Reading the interface of a minibinder against a YDG domain protein

The target is a YDG domain-containing protein from Pseudomonadota, possibly a single domain of it: MSGYTLSGADAGNYVVTQPTGLSATINKANLTVSDIAALDKTYDATTAASLTGNAAVAALGSDNVSVAGTGVGSFASKDAGAGKAVTVTGYTLSGADAGNYVVLQPTGLSATINKVNLAVSGIAALDKTYDATT

The starting binder is a helical chain of 87 residues: SEFQKLMEEFYDKLKKIMEELIKKGKVSKNDKEEFYEAAKENIKELLEEVYLKQGYNDEEAKAQVEQFMSDEKQMKALVEDLYNELQ

The predicted pose of the binder on its target:
């Protein structure tokens, strides 16, 4: 029974009145960019990670906020491997209400760096198949 | 890009810290959980520096890194790369 909170339809029947003589600071809300994924690649000796998708944010209420800027993705290391973490920066917010928000870059992105296939040419491994020497 | 370079520097710094802790016997390279917890303790400050250099203020950088680190699967993936490299 503890932890009851005012929510839903009942919240609409009450008015919260701020006491006289108080002041408050309105802190910015966090707004996370979503709908972005990292693409797999073949090892290319770089940490660059390509991103795909249509970046989106879900602002509070009917606030005028949209995603701007260009996302930049990075692996932490260039080595081949599955499920490698990808870190993002570069997205920003635009719109009349954007100043009330702190943009957070998407997280939880991962991708695979595949090994590159190398063909060895001009060098033949000598098999011991029949050698006329002793 | 500048961000990719900063992330490479972040990883190199973290690697050097972990190598030193292993050398001093403060972290075993054979204990994966101990390695992860020690790396995690060092990631917050190093990654905040990346975002500060990207133009975030202190509170923004902290919020960004907190959200990044709250994804345990992503954190384990990041640290696993380093763990494997130092084997």
């Amino acid at each position: 029974m503890s932890g009851y909170t005012l929510s839903g339809a009942d919240a609409g029947n009450y008015v919260v009145t701020q006491p006289t003589g108080l002041s408050a600071t309105i802190n910015k809300a966090n707004l996370t960019v979503s709908d972005i994924a990292a693409l797999d690649k073949t090892y290319d000796a770089t940490t660059a990670a390509s991103l795909t998708g249509n970046a989106a944010v879900a602002a509070l209420g009917s606030d005028n906020v949209s995603v701007a800027g260009t996302g930049v993705g990075s692996f932490a290391s260039k080595d081949a491997g599955a499920g490698k973490a990808v870190t993002v920066t570069g997205y920003t917010l635009s719109g009349a209400d954007a100043g009330n928000y702190v943009v957070l870059q998407p997280t939880g992105l991962s991708a695979t760096i595949n090994k590159v296939n190398l063909a060895v040419s001009g060098i033949a491994a000598l098999d011991k198949t029949y050698d006329a020497t002793t | 890009s500048e961000f990719q370079k900063l992330m490479e520097e972040f990883y190199d710094k973290l690697k050097k810290i972990m190598e030193e802790l292993i050398k001093k016997g403060k972290v075993s390279k054979n204990d994966k959980e101990e390695f992860y917890e020690a790396a995690k303790e060092n990631i917050k400050e190093l990654l905040e520096e990346v975002y500060l250099k990207q133009g975030y203020n202190d509170e923004e950088a902290k919020a960004q890194v907190e959200q990044f680190m709250s994804d345990e699967k992503q954190m384990k993936a990041l640290v696993e790369d380093l763990y494997n490299e130092l084997q």

The binder's first helix lies across target strand residues V72 to S74 and T87 to T89, reaching loops at T47 and A76. Its third helix covers target T32 and V102 to T107, and its fourth approaches G108 and K84. Every complex here is a model, and every binding outcome is a prediction drawn from it, not a measurement. Each variant is compared with the template, the best design up to that point.

What happens when the binder takes Y11→I, E60→A, Q64→A and Q74→V? The predicted effect is strongly negative, and no reliable pose emerges. In the template, binder Q64 bonds to the backbone of target Q105, and Q74 to that of G108 and L109. Alanine and valine side chains cannot form hydrogen bonds, a plausible cost, though the other mutations may contribute.

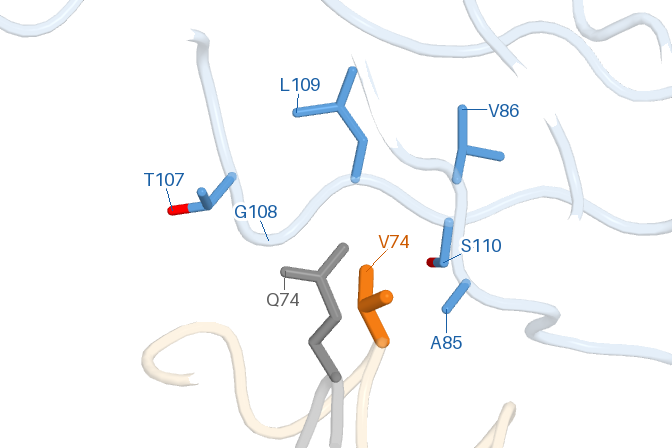
Q74→V, overlaid on the template's pose near target T107, G108 and L109, with the old side chain gray, the new one orange and the target blue. The close-ups each come from a single predicted structure, whose polar contacts are dashed; the text follows the consensus of the predictions, so the two can differ.

How about E60→N, A63→L, Q67→H and E85→D? This variant is predicted to bind more tightly and becomes the template. Leucine 63 reaches target V102 and L104, a hydrophobic patch the alanine scarcely met. Histidine 67 trades a hydrogen bond to target T32 for one to the Q105 backbone. N60 eases off V102, and D85 stays near the like-charged target D79. Better coverage of the patch may help, but no mutation can take the credit alone.

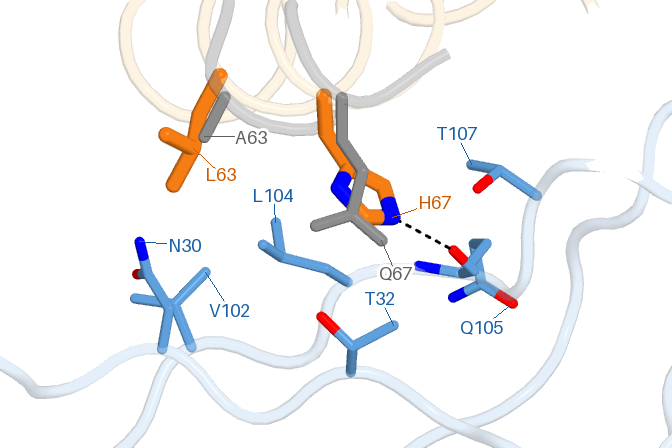
Q67→H and A63→L beside target T32, V102, L104 and Q105.

Where do F3→Y, Y11→F, D71→Q and L78→Y lead? They are expected to reduce affinity. Y3 adds a hydrogen bond to target T87, F11 keeps the old packing, and Y78 rests against target A76 and A85. However, Q71 gives up the aspartate's bonds to target T107 and G108, which may outweigh those gains.

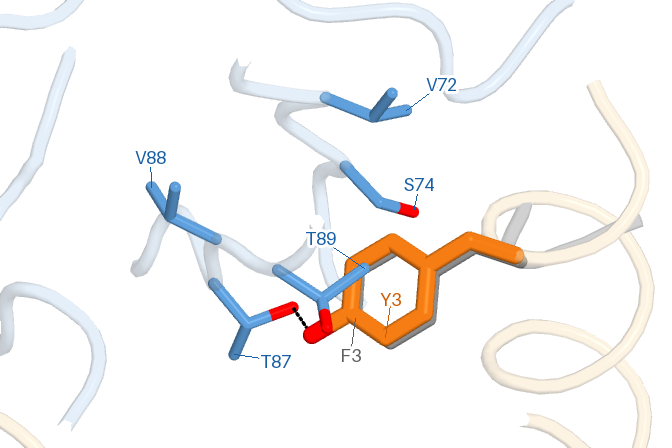
F3→Y among target V72, S74, T87, V88 and T89.

What does Y11→G do by itself? The predicted effect is positive, and the glycine is carried forward. The tyrosine lay against target A76 and S77, whereas glycine only grazes A76. Now binder F10 packs on A76, and the backbone of binder Q4 bonds to target T47. Glycine usually destabilizes a helix, but here removing the ring seems to let the first helix settle against the target.

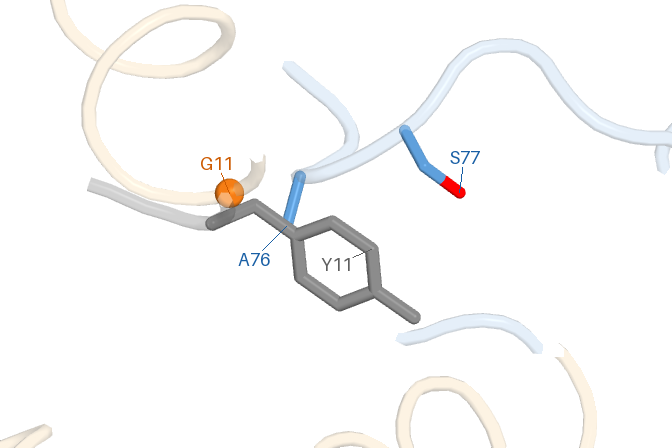
Y11→G next to target A76 and S77.

And L14→V, L52→V and L78→M? The variant is predicted to bind more tightly, so all three enter the template. Positions 14 and 52 have no lasting target contact before or after, and M78 brushes target A76, A85 and T87 where leucine packed on A85. Elsewhere, binder Y51 regains a bond to the target V88 backbone that the starting design had. Repacking within the binder may be responsible, since the mutated residues' own contacts explain little.

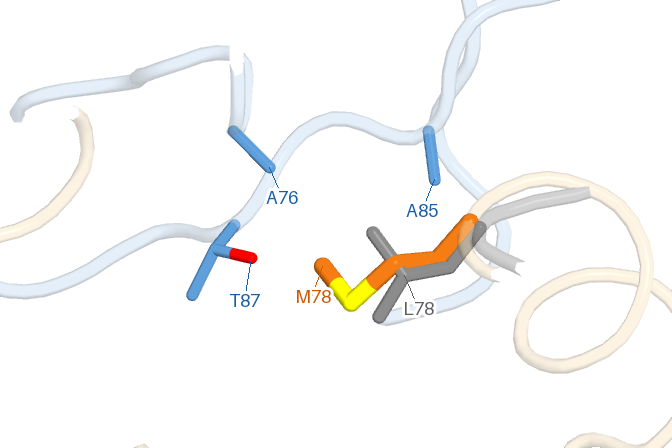
L78→M near target A76, A85 and T87.

What follows from Y51→V alone? It is expected to reduce affinity sharply. Valine has neither the reach nor the hydroxyl to bond to the target V88 backbone, and binder F3, M7 and Y56 lose contacts as well. An earlier variant improved while losing that same bond, so the tyrosine ring probably also supports its neighbors.

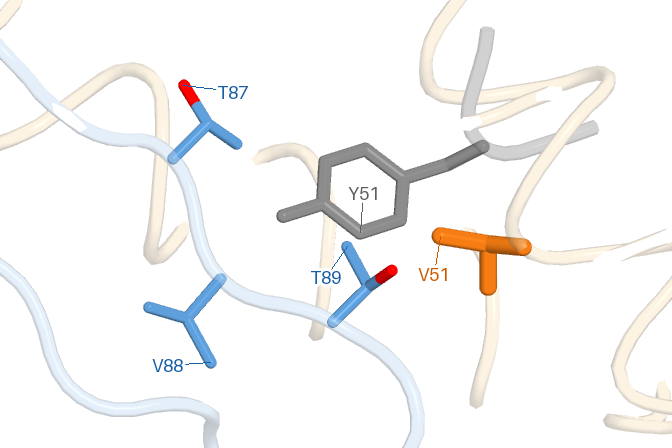
Y51→V opposite target T87, V88 and T89.

How does the binder fare with Q4→L, H67→Q, Q74→N and N84→D? It is predicted to bind far more weakly, with no dependable pose. Leucine cannot reproduce the side-chain bond from binder Q4 to the target G73 backbone, and the shorter N74 may fall short of G108. Position 67 also loses its ring, while position 84 had no stable contact to lose.

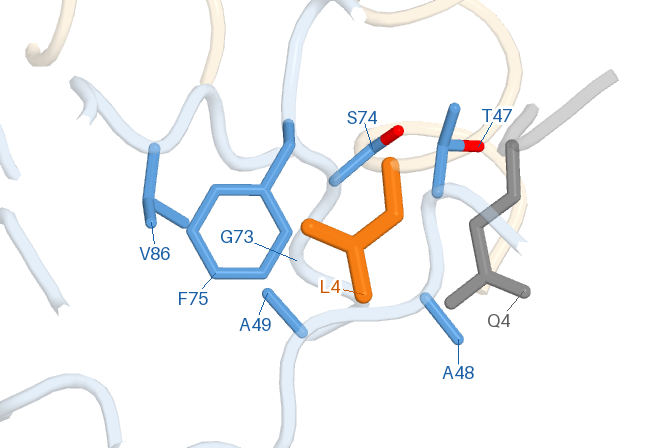
Q4→L, overlaid on the template's pose near target T47, A48, G73 and S74.

What comes of Q54→R, D81→E and L82→N? The predicted effect is markedly negative. E81 keeps the salt bridge to target K84 and bonds to S77, while binder D85 loses its hold on S77 and D79. R54, like the glutamine, only skims target T89, and N82 loses a faint touch on A76. These shifts hardly explain so large a drop, though a polar residue replacing leucine 82 might unsettle the binder's own packing.

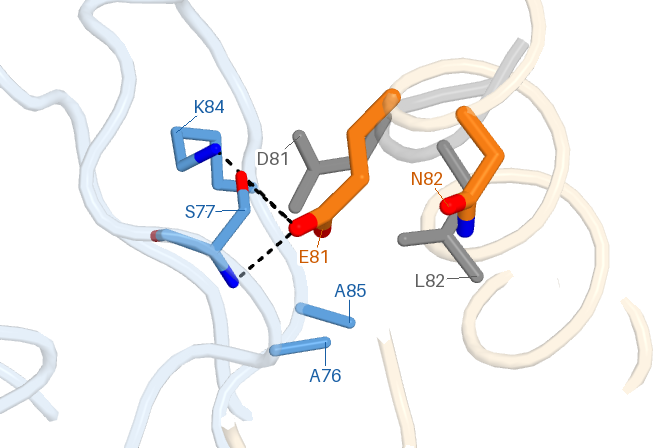
D81→E and L82→N by target A76, S77 and K84.

Suppose the mutations are E8→A, Q74→M, D81→M and D85→Q? Affinity is expected to fall steeply, and the model finds no convincing pose. The original binder residues packed on target T47, bonded to G108, paired with K84 and bonded to S77, respectively. Methionine can replace neither a hydrogen bond to the backbone nor a salt bridge, which may outweigh any relief from removing the charge near target D79.

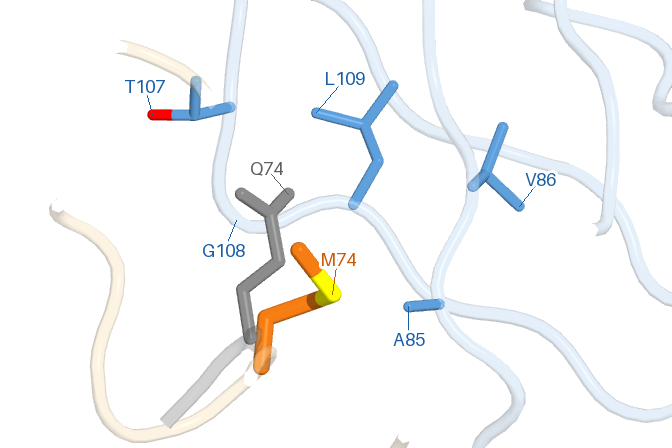
Q74→M, overlaid on the template's pose near target A85, T107 and G108.

What about L47→Q, Q64→T, D71→S and D81→W? This variant is predicted to bind much more weakly, and its placement is uncertain. Binder Q64 reached the backbone of target V103 and Q105, and D71 that of G108, distances the shorter replacements may not span. Tryptophan has no charge to offer target K84. Binder L47 hardly met the target, so its replacement may act through the fold.

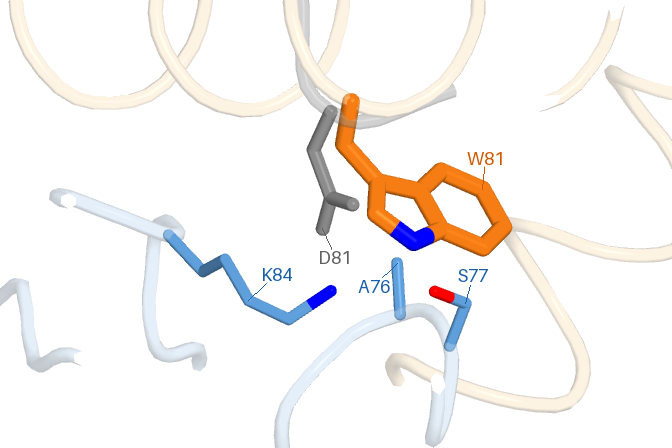
D81→W, overlaid on the template's pose near target A76, S77 and K84.

What is the result of F3→V, M7→Q, E8→D and Q64→L? The predicted effect is severely negative, again without a trustworthy pose. Binder F3 spreads across the target strands at V72 to S74 and T87 to T89, with M7 alongside. A small valine and a polar glutamine probably cover that surface poorly. D8 also shortens the side chain facing target T47, and L64 cannot keep the backbone bonds.

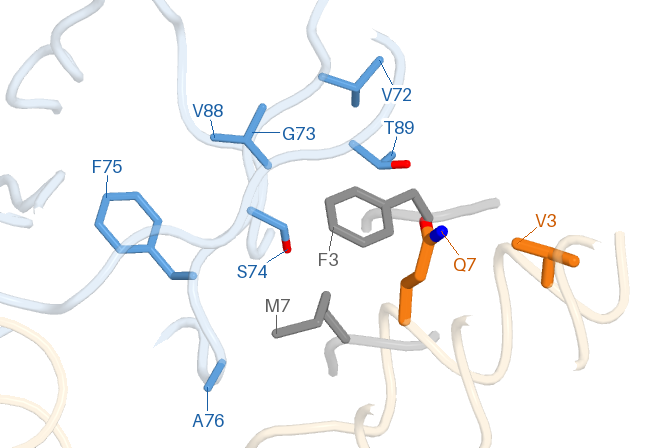
M7→Q and F3→V, overlaid on the template's pose near target V72, S74, A76 and T89.

How do L47→Y, L63→I, Q64→M and Q74→K play out? They are expected to reduce affinity greatly. Y47 gains a hydrogen bond to target T87, and I63 remains peripheral. M64 still packs on target L104 and K74 on G108, but both lose their bonds to the target backbone. This suggests that filling the space does not replace those polar links.

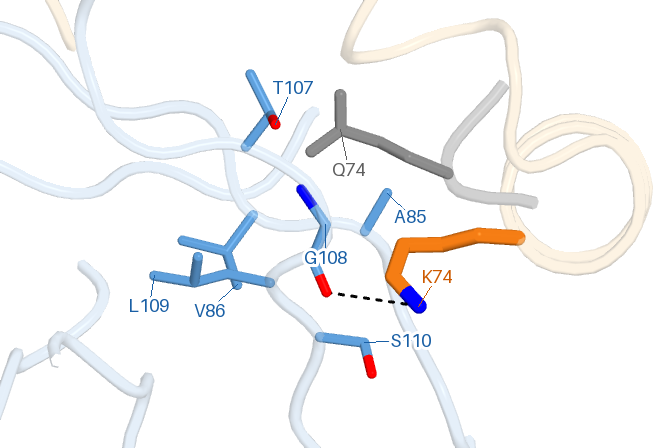
Q74→K beside target A85, T107 and G108.

What if F3→Y comes with L63→V and A77→V? The binder is predicted to bind far more weakly. Y3 again bonds to target T87, but binder Y51 loses its link to V88, and M7 and F10 leave A76. Both valines make only glancing contact. The added hydroxyl may disturb a snug site, although it is never tested alone.

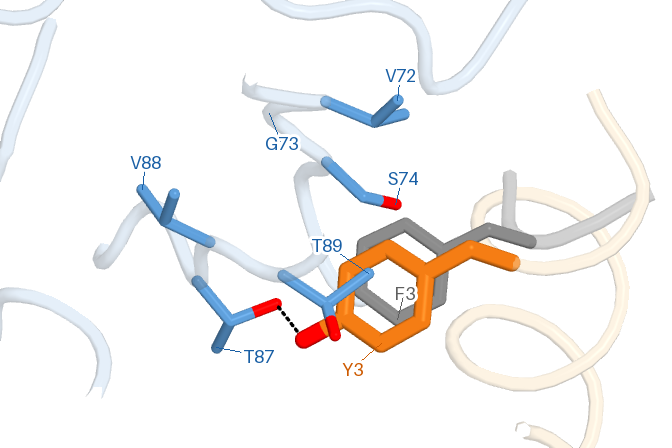
F3→Y among target V72, G73, S74, T87 and T89.

Where do F3→L, E8→R, F10→Y and D71→S leave the design? The predicted effect is heavily negative. Leucine 3 retains just target V72 and T89 from the phenylalanine's broad footprint. R8 and Y10 loosen from target T47 and A76, and S71 loses the bond to G108. With every mutated site retreating, the cost is probably shared.

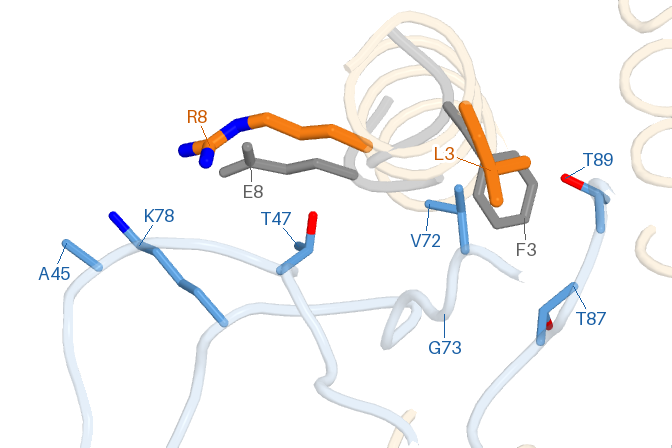
F3→L and E8→R near target T47, V72, T87 and T89.

What does L63→T do on its own? Predicted affinity is about unchanged, and the template keeps leucine. In this template the leucine only brushes target N30, V102 and L104, and threonine still brushes N30 and L104. The position appears to be a tolerant edge, which cautions against crediting leucine 63 for the earlier gain.

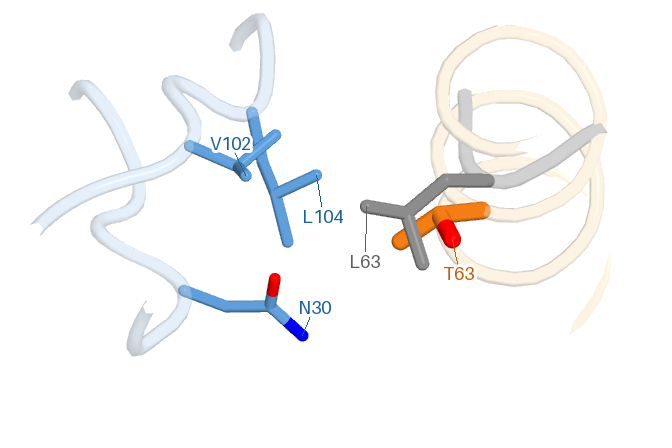
L63→T near target N30, V102 and L104.

And H67→F alone? The predicted effect is essentially neutral, so histidine stays. Phenylalanine packs on the same target residues, T32, L104 and T107, without the hydrogen bond to the Q105 backbone. Ring packing therefore seems to matter more here than that bond.

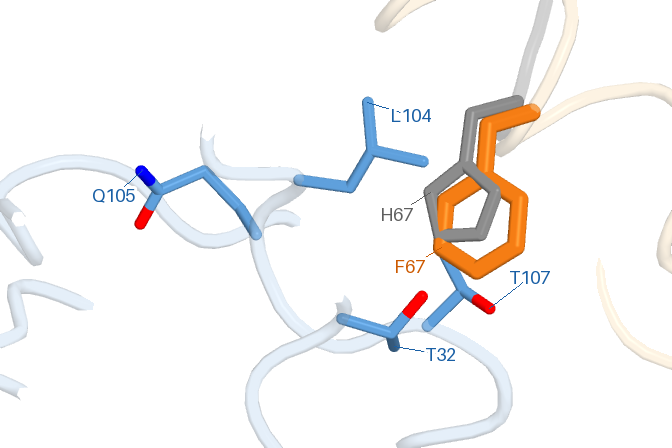
H67→F against target T32, L104, Q105 and T107.

What do M7→F, Q54→M, H67→Q and Q74→F bring? They are expected to reduce affinity substantially. F74 abandons target G108 for a broad contact around F75, A76 and A85 to T87. Meanwhile F7 keeps only S74, M54 has no persistent contact, and Q67 leaves T32 and T107. The new packing apparently comes at the price of the established fit.

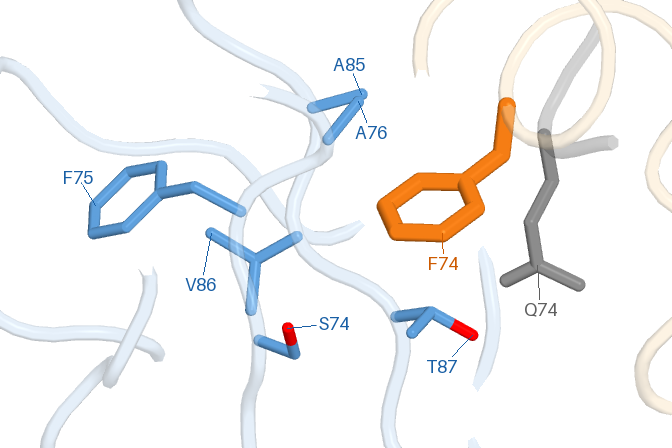
Q74→F near target F75, A76, A85 and T87, with the old binder overlaid on the new pose.

How does the combination of M7→F, H67→Q, A77→S and M78→L perform? It is predicted to bind much more weakly. Locally it looks sound: F7 adds target F75, Q67 bonds to T32 and Q105, S77 bonds to the target G83 backbone, and L78 packs on A76. Yet binder F3, Q4 and F10 each lose a contact. The bulkier F7 may displace the first helix, but the contacts leave the size of the loss unexplained.

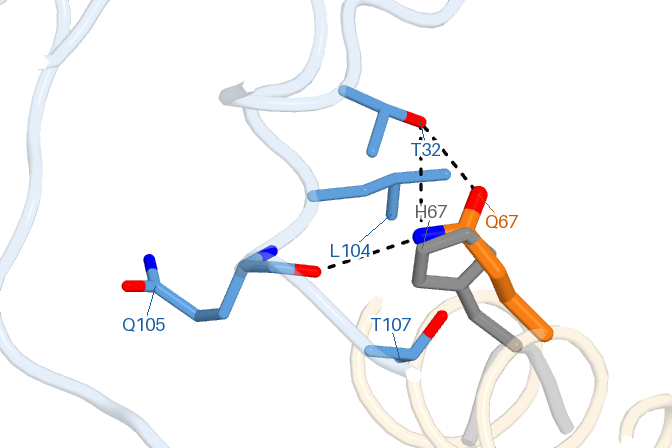
H67→Q beside target T32, L104, Q105 and T107.

The best design overall carries Y11→G, L14→V, L52→V, E60→N, A63→L, Q67→H, L78→M and E85→D. Its modeled interface is confident, and it is predicted to bind far more tightly than the start: SEFQKLMEEFGDKVKKIMEELIKKGKVSKNDKEEFYEAAKENIKELLEEVYVKQGYNDENAKLQVEHFMSDEKQMKAMVEDLYNDLQ

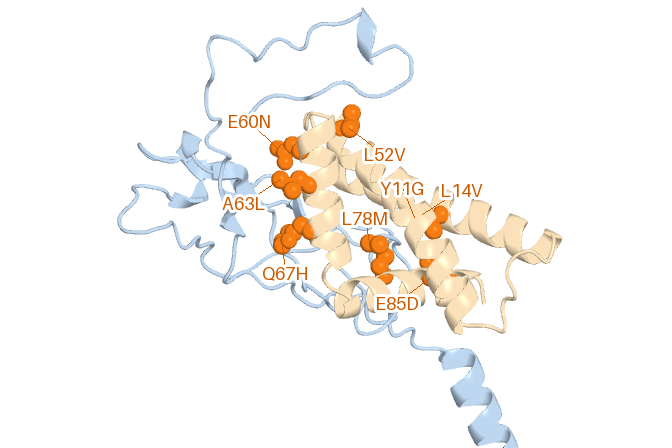
The final complex, with the target pale blue, the binder pale orange and side chains that differ from the start as orange spheres.

So what does this target want from a binder? The predictions favor phenylalanine at binder position 3 and methionine at 7, spread over the target strands around S74 and T87. Single mutations support tyrosine at 51, facing target V88, and glycine over tyrosine at 11. They also suggest that either histidine or phenylalanine suits 67, and that 63 accepts leucine or threonine.

The predictions further favor polar side chains that reach exposed target backbone: binder Q4 to G73, Q64 to V103 and Q105, and D71 and Q74 to G108, with D81 pairing with target K84. That evidence comes from combined mutations and is less certain. The changes to avoid appear to be shrinking the aromatic residues at 3 and 51, crowding the first helix, and trading bonds to the target backbone for hydrophobic bulk.